# Reading a Mixed Surface: Nanobody Edits Against a Sel1 Repeat Protein

The target is a Sel1 repeat protein from Chromatiaceae, built largely of paired helices. The site poses a mixed chemical problem. Greasy side chains (L82, L83, L85, A86, L87, W111, I143) sit beside acids (E59, E61, D62, E79) and bases (K114, R118, R146). A binder must cover the greasy part and still give each charge a suitable partner.

The binder is a nanobody that meets this site through its three variable loops, CDR1, CDR2 and CDR3. Residues are numbered sequentially along each chain shown. All structures and binding outcomes here come from a structure prediction model, not from measurement, so whether any design really binds is unknown.

Target sequence: MPTIHFKTAMAITGFSRATLWRRIKDHPGTSETLGKPKGLRHTRIDLDSALAWAGLMLEDEDRALIPAADAGDAAAQLELGLLFLALTQPECAAHWLHLAAAQEDADAMQWLGKLSARGEGVEQDETKAIEWIKKAAEHGHVIARRQVAELGL

Starting design: EVQLLESGGGLVQPGGSLRLSCAASGRTSRINLMGWFRQAPGKGREFVATIEPIYGDPYYGDSVKGRFTISRDNSKNTAYLQMNSLRAEDTAVYYCAAGRRGPAYVEREEGYDYWGQGTQVTVSS

Backbone model:
Amino acid sequence: MPTIHFKTAMAITGFSRATLWRRIKDHPGTSETLGKPKGLRHTRIDLDSALAWAGLMLEDEDRALIPAADAGDAAAQLELGLLFLALTQPECAAHWLHLAAAQEDADAMQWLGKLSARGEGVEQDETKAIEWIKKAAEHGHVIARRQVAELGL
Amino acid sequence: EVQLLESGGGLVQPGGSLRLSCAASGRTSRINLMGWFRQAPGKGREFVATIEPIYGDPYYGDSVKGRFTISRDNSKNTAYLQMNSLRAEDTAVYYCAAGRRGPAYVEREEGYDYWGQGTQVTVSS
């Protein structure tokens, strides 16, 4: 029953835009388009179909994160990002952490610092990692504040 | 649900060592922090140490830094707290705790969703 934006389907499956369009074409009735013109912003995909195509077996509580994150809930975006880290899918995780960080979630900023320092799901970049840590500290992150203080940043 | 099974603890002389264990079972894929709090008689719970499971980064309370070491065996979903140079002030019930939240809540009880039954550590001459 739940549908998600096309972009969210890409971010949970790791599929390219072309791959998702091919799956929709091959499985009629798994998507709907609202409004005009047609395109990525207006196409929604059946959540269960997207999960099945990706081979993702999620318990109900984890599955419920996806519609909430799709709707812009920052806490759900953080939790979904951490779920993908636990599933060893850091590229998907980085996407959701960036969305949560854009909504000023300090935990997401701290995690992006870790990912940037390690090159997990994003290119390794210590300058970017430090920028994320500073931003998290500015938003009240306890550990990031200690890191900034200890490093003289 | 997540269940936390604690072991270790007991009576030890000042300067001695103990090792606590906490094994998690159930829906462990959503655990982002796993660690210990402690509670001395008549006091509130005090943060001791926690470890995040993905990269293994440890976090310590100031009163135990340098004396306690937290580690994790990911294959067993088990955390360990090695307690060295124990002092009478370390006497408390030690509670294993696990949480879904990130490091912003590392020292706060509100960041931990699951709790063990507690194990007694007594440091006495």
């Amino acid at each position: 029953m739940p549908t998600i934006h096309f972009k969210t389907a890409m971010a949970i499956t790791g599929f390219s835009r072309a791959t998702l369009w091919r799956r929709i074409k091959d499985h009629p009735g798994t998507s709907e388009t609202l409004g005009k013109p047609k395109g990525l912003r207006h196409t929604r995909i059946d959540l269960d179909s997207a999960l099945a195509w990706a081979g993702l077996m999620l318990e109900d509580e984890d599955r419920a994160l996806i519609p909430a994150a799709d709707a812009g809930d920052a806490a759900a975006q953080l939790e979904l990002g951490l779920l993908f880290l636990a599933l060893t899918q850091p590229e998907c995780a980085a996407h959701w952490l960036h969305l949560a960080a854009a909504q000023e979630d300090a935990d997401a900023m701290q995690w992006l610092g870790k990912l940037s320092a390690r090159g997990e799901g994003v290119e390794q970049d210590e300058t970017k990692a430090i920028e994320w840590i500073k931003k998290a500290a500015e938003h009240g992150h306890v550990i990031a504040r200690r890191q900034v203080a200890e490093l003289g940043l | 649900e997540v269940q936390l099974l604690e072991s270790g603890g007991g009576l030890v002389q000042p300067g001695g060592s103990l090792r606590l264990s906490c094994a998690a079972s159930g829906r462990t894929s959503r655990i982002n922090l796993m660690g210990w709090f402690r509670q001395a008689p008549g006091k509130g719970r005090e943060f001791v140490a926690t470890i995040e499971p993905i990269y293994g980064d440890p976090y310590y309370g100031d009163s135990v830094k340098g004396r306690f070491t937290i580690s994790r065996d990911n294959s067993k979903n088990t955390a360990y707290l090695q307690m060295n140079s124990l002092r009478a002030e370390d006497t408390a019930v030690y509670y294993c705790a696990a949480g879904r939240r990130g490091p912003a809540y590392v020292e706060r009880e509100e960041g931990y969703d699951y709790w063990g039954q507690g194990t007694q550590v007594t440091v006495s001459s």

Each mutant is compared with the best design so far, which at first is the starting design.

## N32I

Q: N32 in CDR1 packs against the target's L82. What happens when this polar side chain becomes a greasy one?

A: The edit is predicted to be harmless, with no real change in binding. I32 still packs on L82. Isoleucine suits a leucine neighbor, but the contact already existed, which may be why little changes. The starting design stays the best so far.

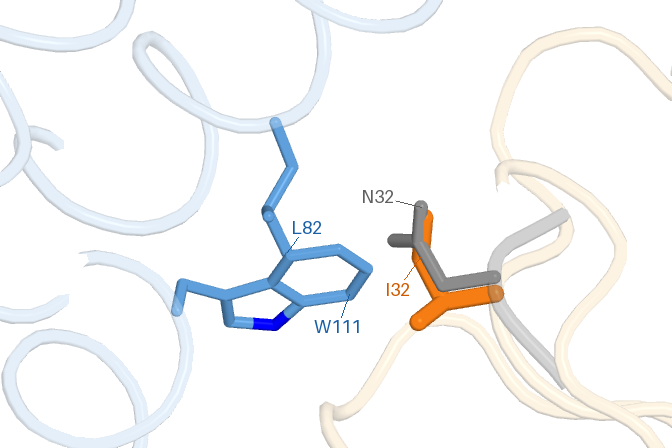
N32I beside target residues L82 and W111, with the old side chain gray, the new one orange and the target's residues blue. The close-ups each come from a single predicted structure, whose polar contacts are dashed; the discussion ignores those that don't recur across predictions.

## R30M

Q: R30 in CDR1 lies against the target's D62 and forms salt bridges with D62 and E79. Can an uncharged, greasy methionine stand in?

A: This mutant is predicted to diminish binding. The model does not place M30 with confidence, so its contacts can't be read. The likely cost is the positive charge that faced two acids. The edit is dropped.

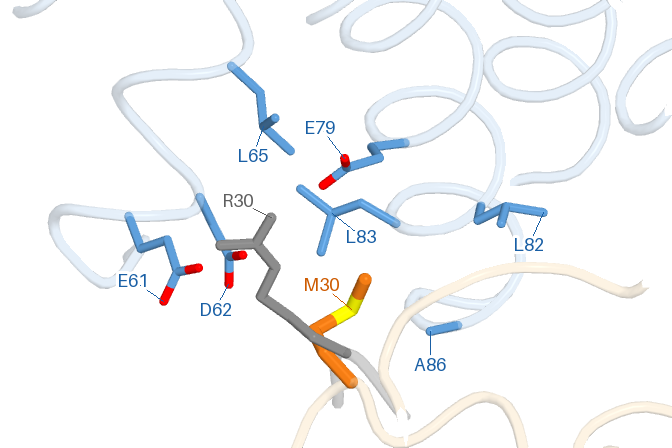
R30M among target residues D62, E79 and L83.

## E52I + Y59I + P103Y

Q: In CDR2, E52 forms a salt bridge with the target's K114, while Y59 hydrogen-bonds to K114 and packs on I143. In CDR3, P103 packs on W111 and H141. How does the design fare when all three change together?

A: The combination is computed to be strongly unfavorable. None of the new side chains has a reliable modelled position. Losing E52's negative charge near K114 may contribute, but the three edits can't be separated here. The starting design remains the reference.

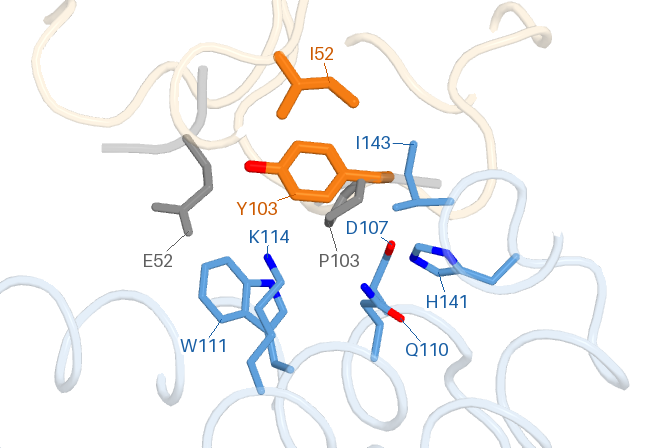
P103Y and E52I near target residues W111, K114 and H141.

## R30Q

Q: Position 30 again, where R30 pairs with the target's D62 and E79. Is a polar but neutral glutamine enough?

A: A large loss is predicted, deeper than for R30M. Q30 has no trustworthy modelled pose either. Both mutants lack the positive charge, which fits a need for it beside these acids; why glutamine fares worse than methionine is unclear. The edit is not kept.

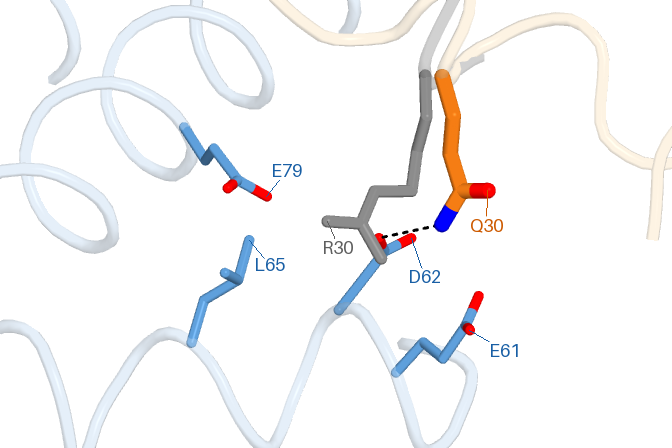
R30Q near target residues E61, D62 and E79.

## P103I

Q: P103 in CDR3 packs on the target's W111 and H141. What does a larger greasy side chain do there?

A: It is predicted neither to boost nor to diminish binding. I103 keeps its packing on H141 and gains a backbone hydrogen bond to D107, but loses W111. Gain and loss may roughly cancel. The best design so far is unchanged.

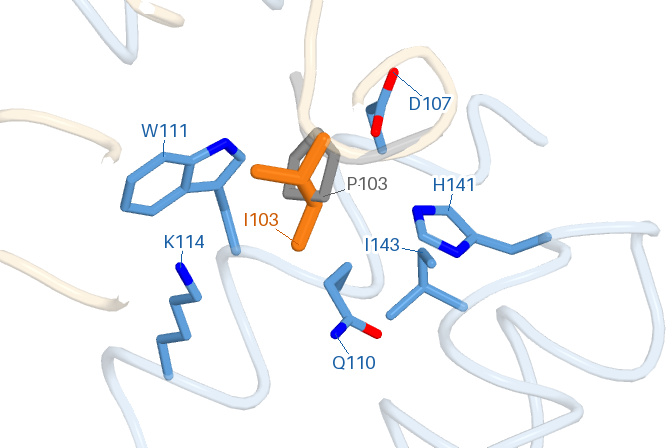
P103I near target residues D107, W111 and H141.

## S29L

Q: S29 in CDR1 only grazes the target's D62 and A86. How does a greasy leucine behave in its place?

A: The edit is predicted to boost binding by a wide margin. L29 packs on L83, A86 and L87, and neighboring R30 now packs on L83 too. A greasy side chain probably suits this greasy patch better than a small polar one. S29L is carried forward.

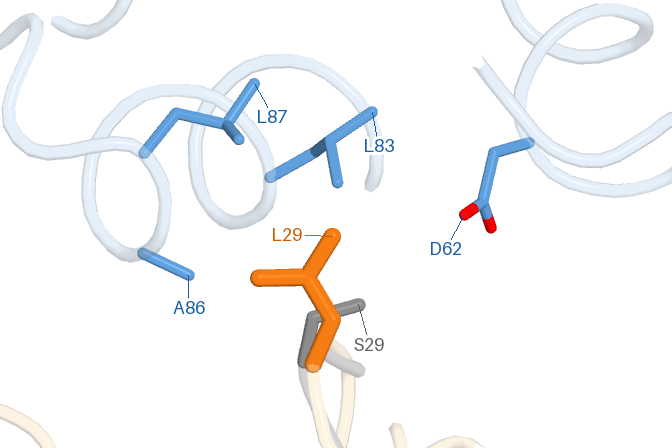
S29L near target residues L83, A86 and L87.

## G99R

Q: G99 in CDR3 has no lasting contact with the target. Can an arginine be added there?

A: It is computed to be highly unfavorable. R99 finds no lasting contact of its own, while R30 loses its packing on D62 and L65, and N32 loses L82. A large charged side chain in place of glycine may disturb these CDR1 neighbors. The S29L design stays the best so far.

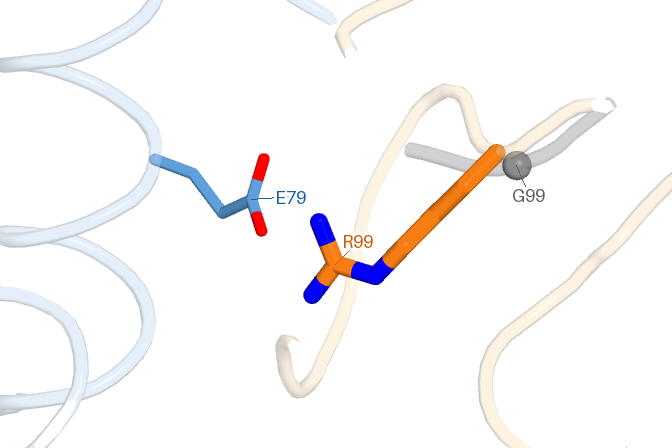
G99R near target residue E79.

## N32I + P58A + P103L

Q: N32 packs on the target's L82, P58 in CDR2 has no lasting contact, and P103 now packs on W111. What do three simultaneous edits do?

A: Together they are predicted to be helpful. I32 keeps L82 and A58 still touches nothing steadily. L103 keeps W111 and adds a backbone hydrogen bond to D107. That bond may help, though I103 formed it earlier without a gain, and the credit can't be divided among the edits. All three join the best design so far.

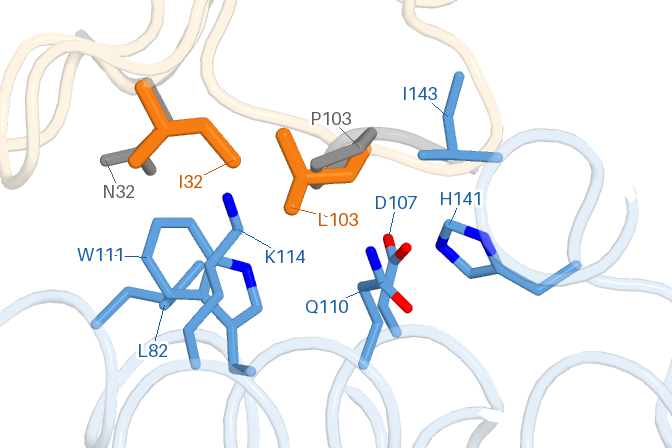
P103L and N32I near target residues L82, D107 and W111.

## L103F

Q: L103 packs on the target's W111 and bonds to D107 through its backbone. Does an aromatic ring do as well?

A: No: binding is predicted to diminish. F103 keeps the D107 bond but packs on I143 instead of W111. Elsewhere, Y59 loses its hydrogen bond to K114, and the binder's K65 comes close to the target's R146, a like charge. The bulkier ring may be what unsettles these contacts. L103 stays.

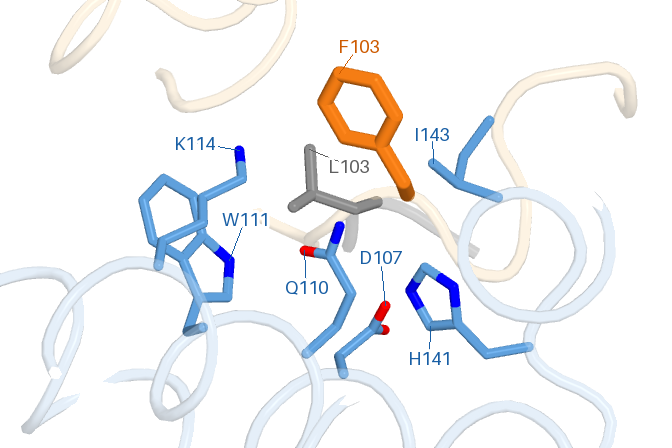
L103F near target residues D107, W111 and I143.

## I54T

Q: I54 in CDR2 packs on the target's L85 and W111. What if it becomes a smaller, more polar threonine?

A: The mutant is predicted to bind about as well as before. T54 makes only slight contact with L85 and loses W111, so the contacts alone would suggest a cost that the prediction doesn't show. I54 remains in the best design so far.

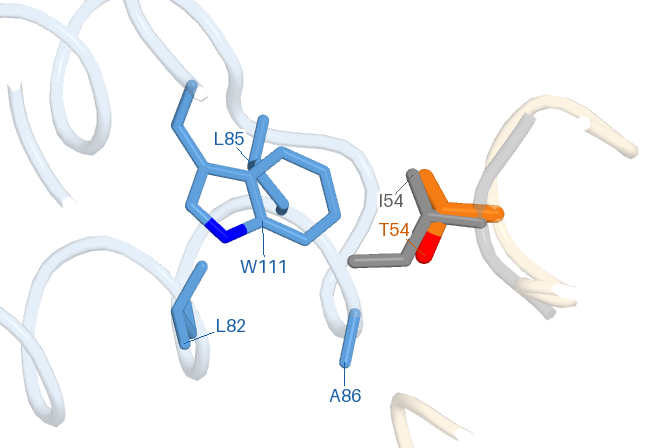
I54T near target residues L85, A86 and W111.

## G102D

Q: G102 in CDR3 lightly touches the target's D107. What does an acidic side chain do here?

A: It is computed to be unfavorable. D102 makes the same light contact with D107, but now one negative charge sits near another, and repulsion is a likely cause. The glycine is retained.

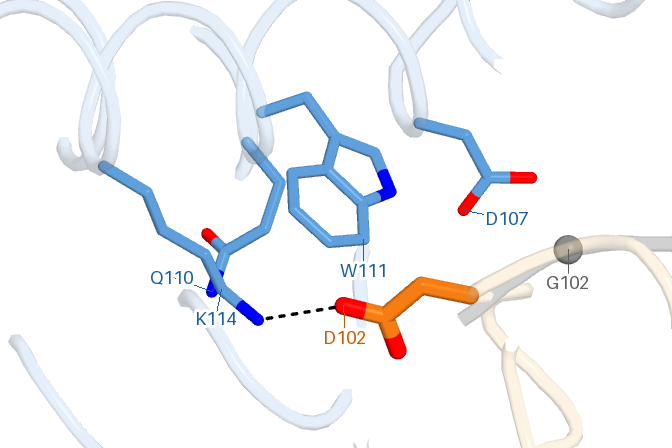
G102D near target residues D107 and W111.

## Y55W

Q: Y55 in CDR2 packs on the target's W111, K114, L115, R118 and E120. Can a larger aromatic side chain replace it?

A: The swap is predicted to be harmful. W55 keeps all five contacts and even adds a hydrogen bond to E120, yet E52 loses its packing on W111. The extra bulk may crowd that neighbor, though the contacts explain the result only in part. Y55 stays.

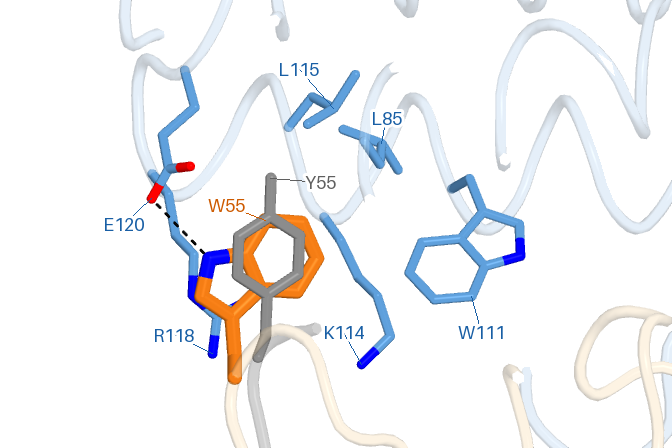
Y55W near target residues W111, K114, R118 and E120.

## Y55R

Q: With Y55 still packed on W111, K114, L115, R118 and E120, what happens if the aromatic ring gives way to a positive charge?

A: Binding is predicted to drop sharply. R55 forms a salt bridge with E120 but loses the other packing. R27 gains a salt bridge with D62, while I54 loses W111 and A104 loses its packing on H141. Positive charge probably fits poorly near K114 and R118. The edit is dropped.

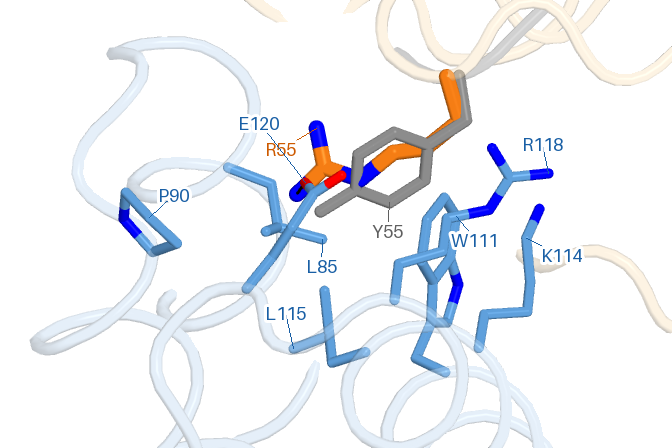
Y55R near target residues W111, K114, R118 and E120.

## Y59I

Q: Y59 hydrogen-bonds to the target's K114 and packs on I143. Is the greasy half of that job enough?

A: Apparently not: the edit is predicted to be severely harmful. I59 still packs on I143 but can't make the side-chain hydrogen bond to K114, and that loss is the likeliest reason. Y59 is kept.

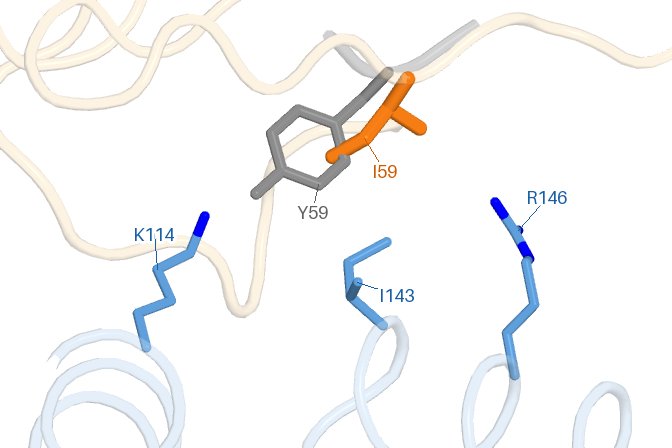
Y59I near target residues K114, I143 and R146.

## P53T

Q: P53 in CDR2 has no lasting contact with the target. Can an edit here matter?

A: It is predicted to be helpful. T53 has no lasting contact either, and A104 even loses its packing on H141, so the contacts don't explain the gain. P53T joins the best design so far.

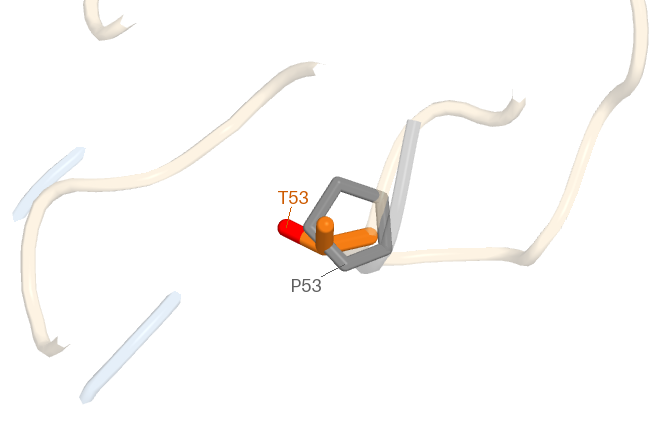
P53T, with no target residue close enough to be drawn.

## V106F

Q: V106 in CDR3 packs on the target's I143. What does a larger, aromatic side chain add?

A: Nothing noticeable: the mutant is computed to be on par with its parent. F106 packs on V142 as well as I143, and L103 also reaches I143. More greasy contact does not bring a predicted gain here. V106 stays.

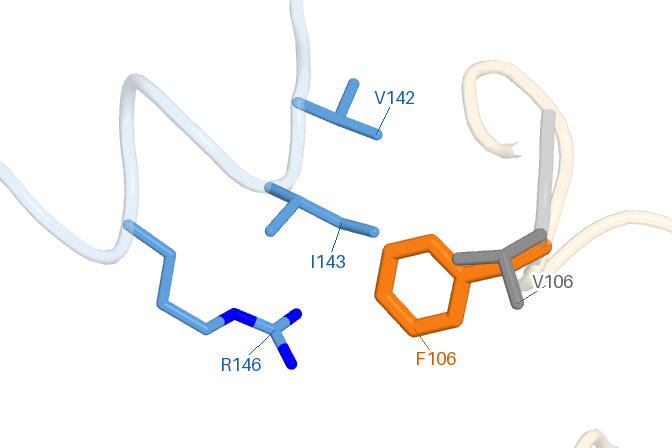
V106F near target residues V142, I143 and R146.

## I32M + D57L + Y59A

Q: I32 packs on the target's L82, D57 in CDR2 forms salt bridges with K114 and R118, and Y59 bonds to K114 and packs on I143. How do three changes at once fare?

A: They are predicted to diminish binding severely. M32 keeps L82, L57 only brushes K114 and R118, and A59 has no lasting contact. E52 also loses its salt bridge with K114. Lost charge pairing and the missing tyrosine are plausible causes, but their shares are unknown. None of the edits is kept.

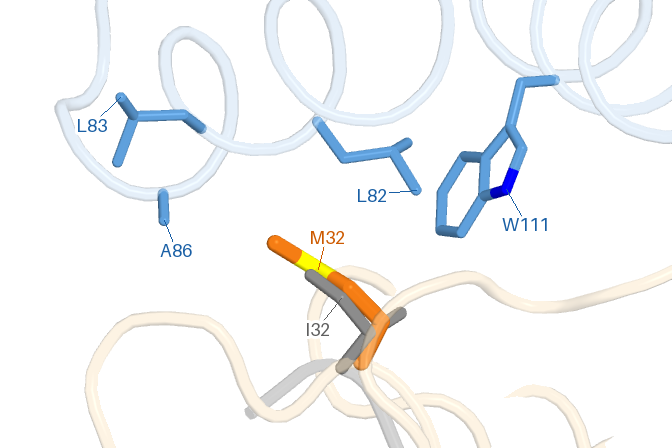
I32M near target residues L82, L83 and W111.

## I54T + R100H + A104L

Q: I54 packs on the target's L85, A86 and W111. In CDR3, R100 forms a salt bridge with E61, and A104 makes backbone hydrogen bonds to D107 and H141. What happens when all three are replaced?

A: The set is computed to be unfavorable. T54 keeps only W111, H100 merely skims E79 and L82, and L104 keeps the D107 bond while packing on H141. I32 loses L82 and E52 loses its salt bridge with K114. The lost R100 charge pair may matter, but no single edit can be blamed. The best design so far stands.

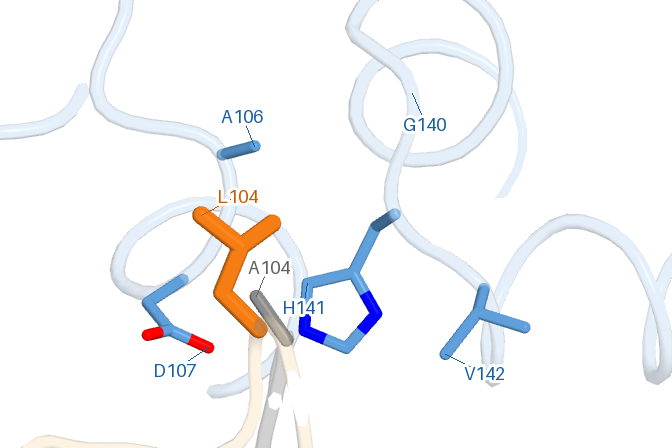
A104L near target residues D107, H141 and V142.

## The overall best design

The overall best carries S29L, N32I, P53T, P58A and P103L, and is predicted to bind far better than the starting design.

Final design: EVQLLESGGGLVQPGGSLRLSCAASGRTLRIILMGWFRQAPGKGREFVATIETIYGDAYYGDSVKGRFTISRDNSKNTAYLQMNSLRAEDTAVYYCAAGRRGLAYVEREEGYDYWGQGTQVTVSS

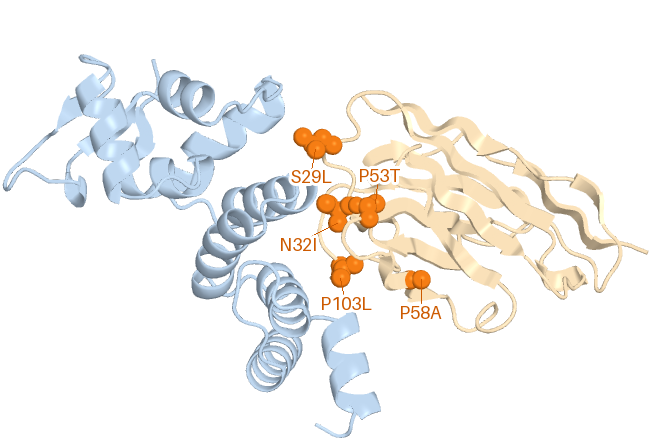
The whole final complex, with the target pale blue, the binder pale orange and the side chains that differ from the start shown as orange spheres.

## What this target wants from a binder

The predictions favor a greasy side chain at position 29, where leucine covers the target's L83, A86 and L87. Next to it, they favor a positive charge at position 30, facing D62 and E79; neither neutral replacement holds up. Position 32 is more tolerant: asparagine and isoleucine score alike over L82 when swapped alone.

In CDR2, tyrosine is favored at 55 over both tryptophan and arginine, and at 59, where it both bonds to K114 and packs on I143. Acids at 52 and 57 suit the bases K114 and R118, but they were changed only alongside other edits, so that lesson is tentative. Threonine at 53 is favored for reasons the contacts don't reveal, and position 54 tolerates threonine when changed alone.

In CDR3, leucine at 103 is favored over phenylalanine, though its advantage over proline was seen only in a combination. Position 106 accepts valine or phenylalanine against I143. R100 pairs with E61, but its own value was never isolated.

The predictions advise against arginine at 99, an acid at 102 near D107, and a positive charge at 55 near K114 and R118. More broadly, they favor matching greasy to greasy and charge to opposite charge, and they warn that extra bulk or an extra contact does not guarantee a gain.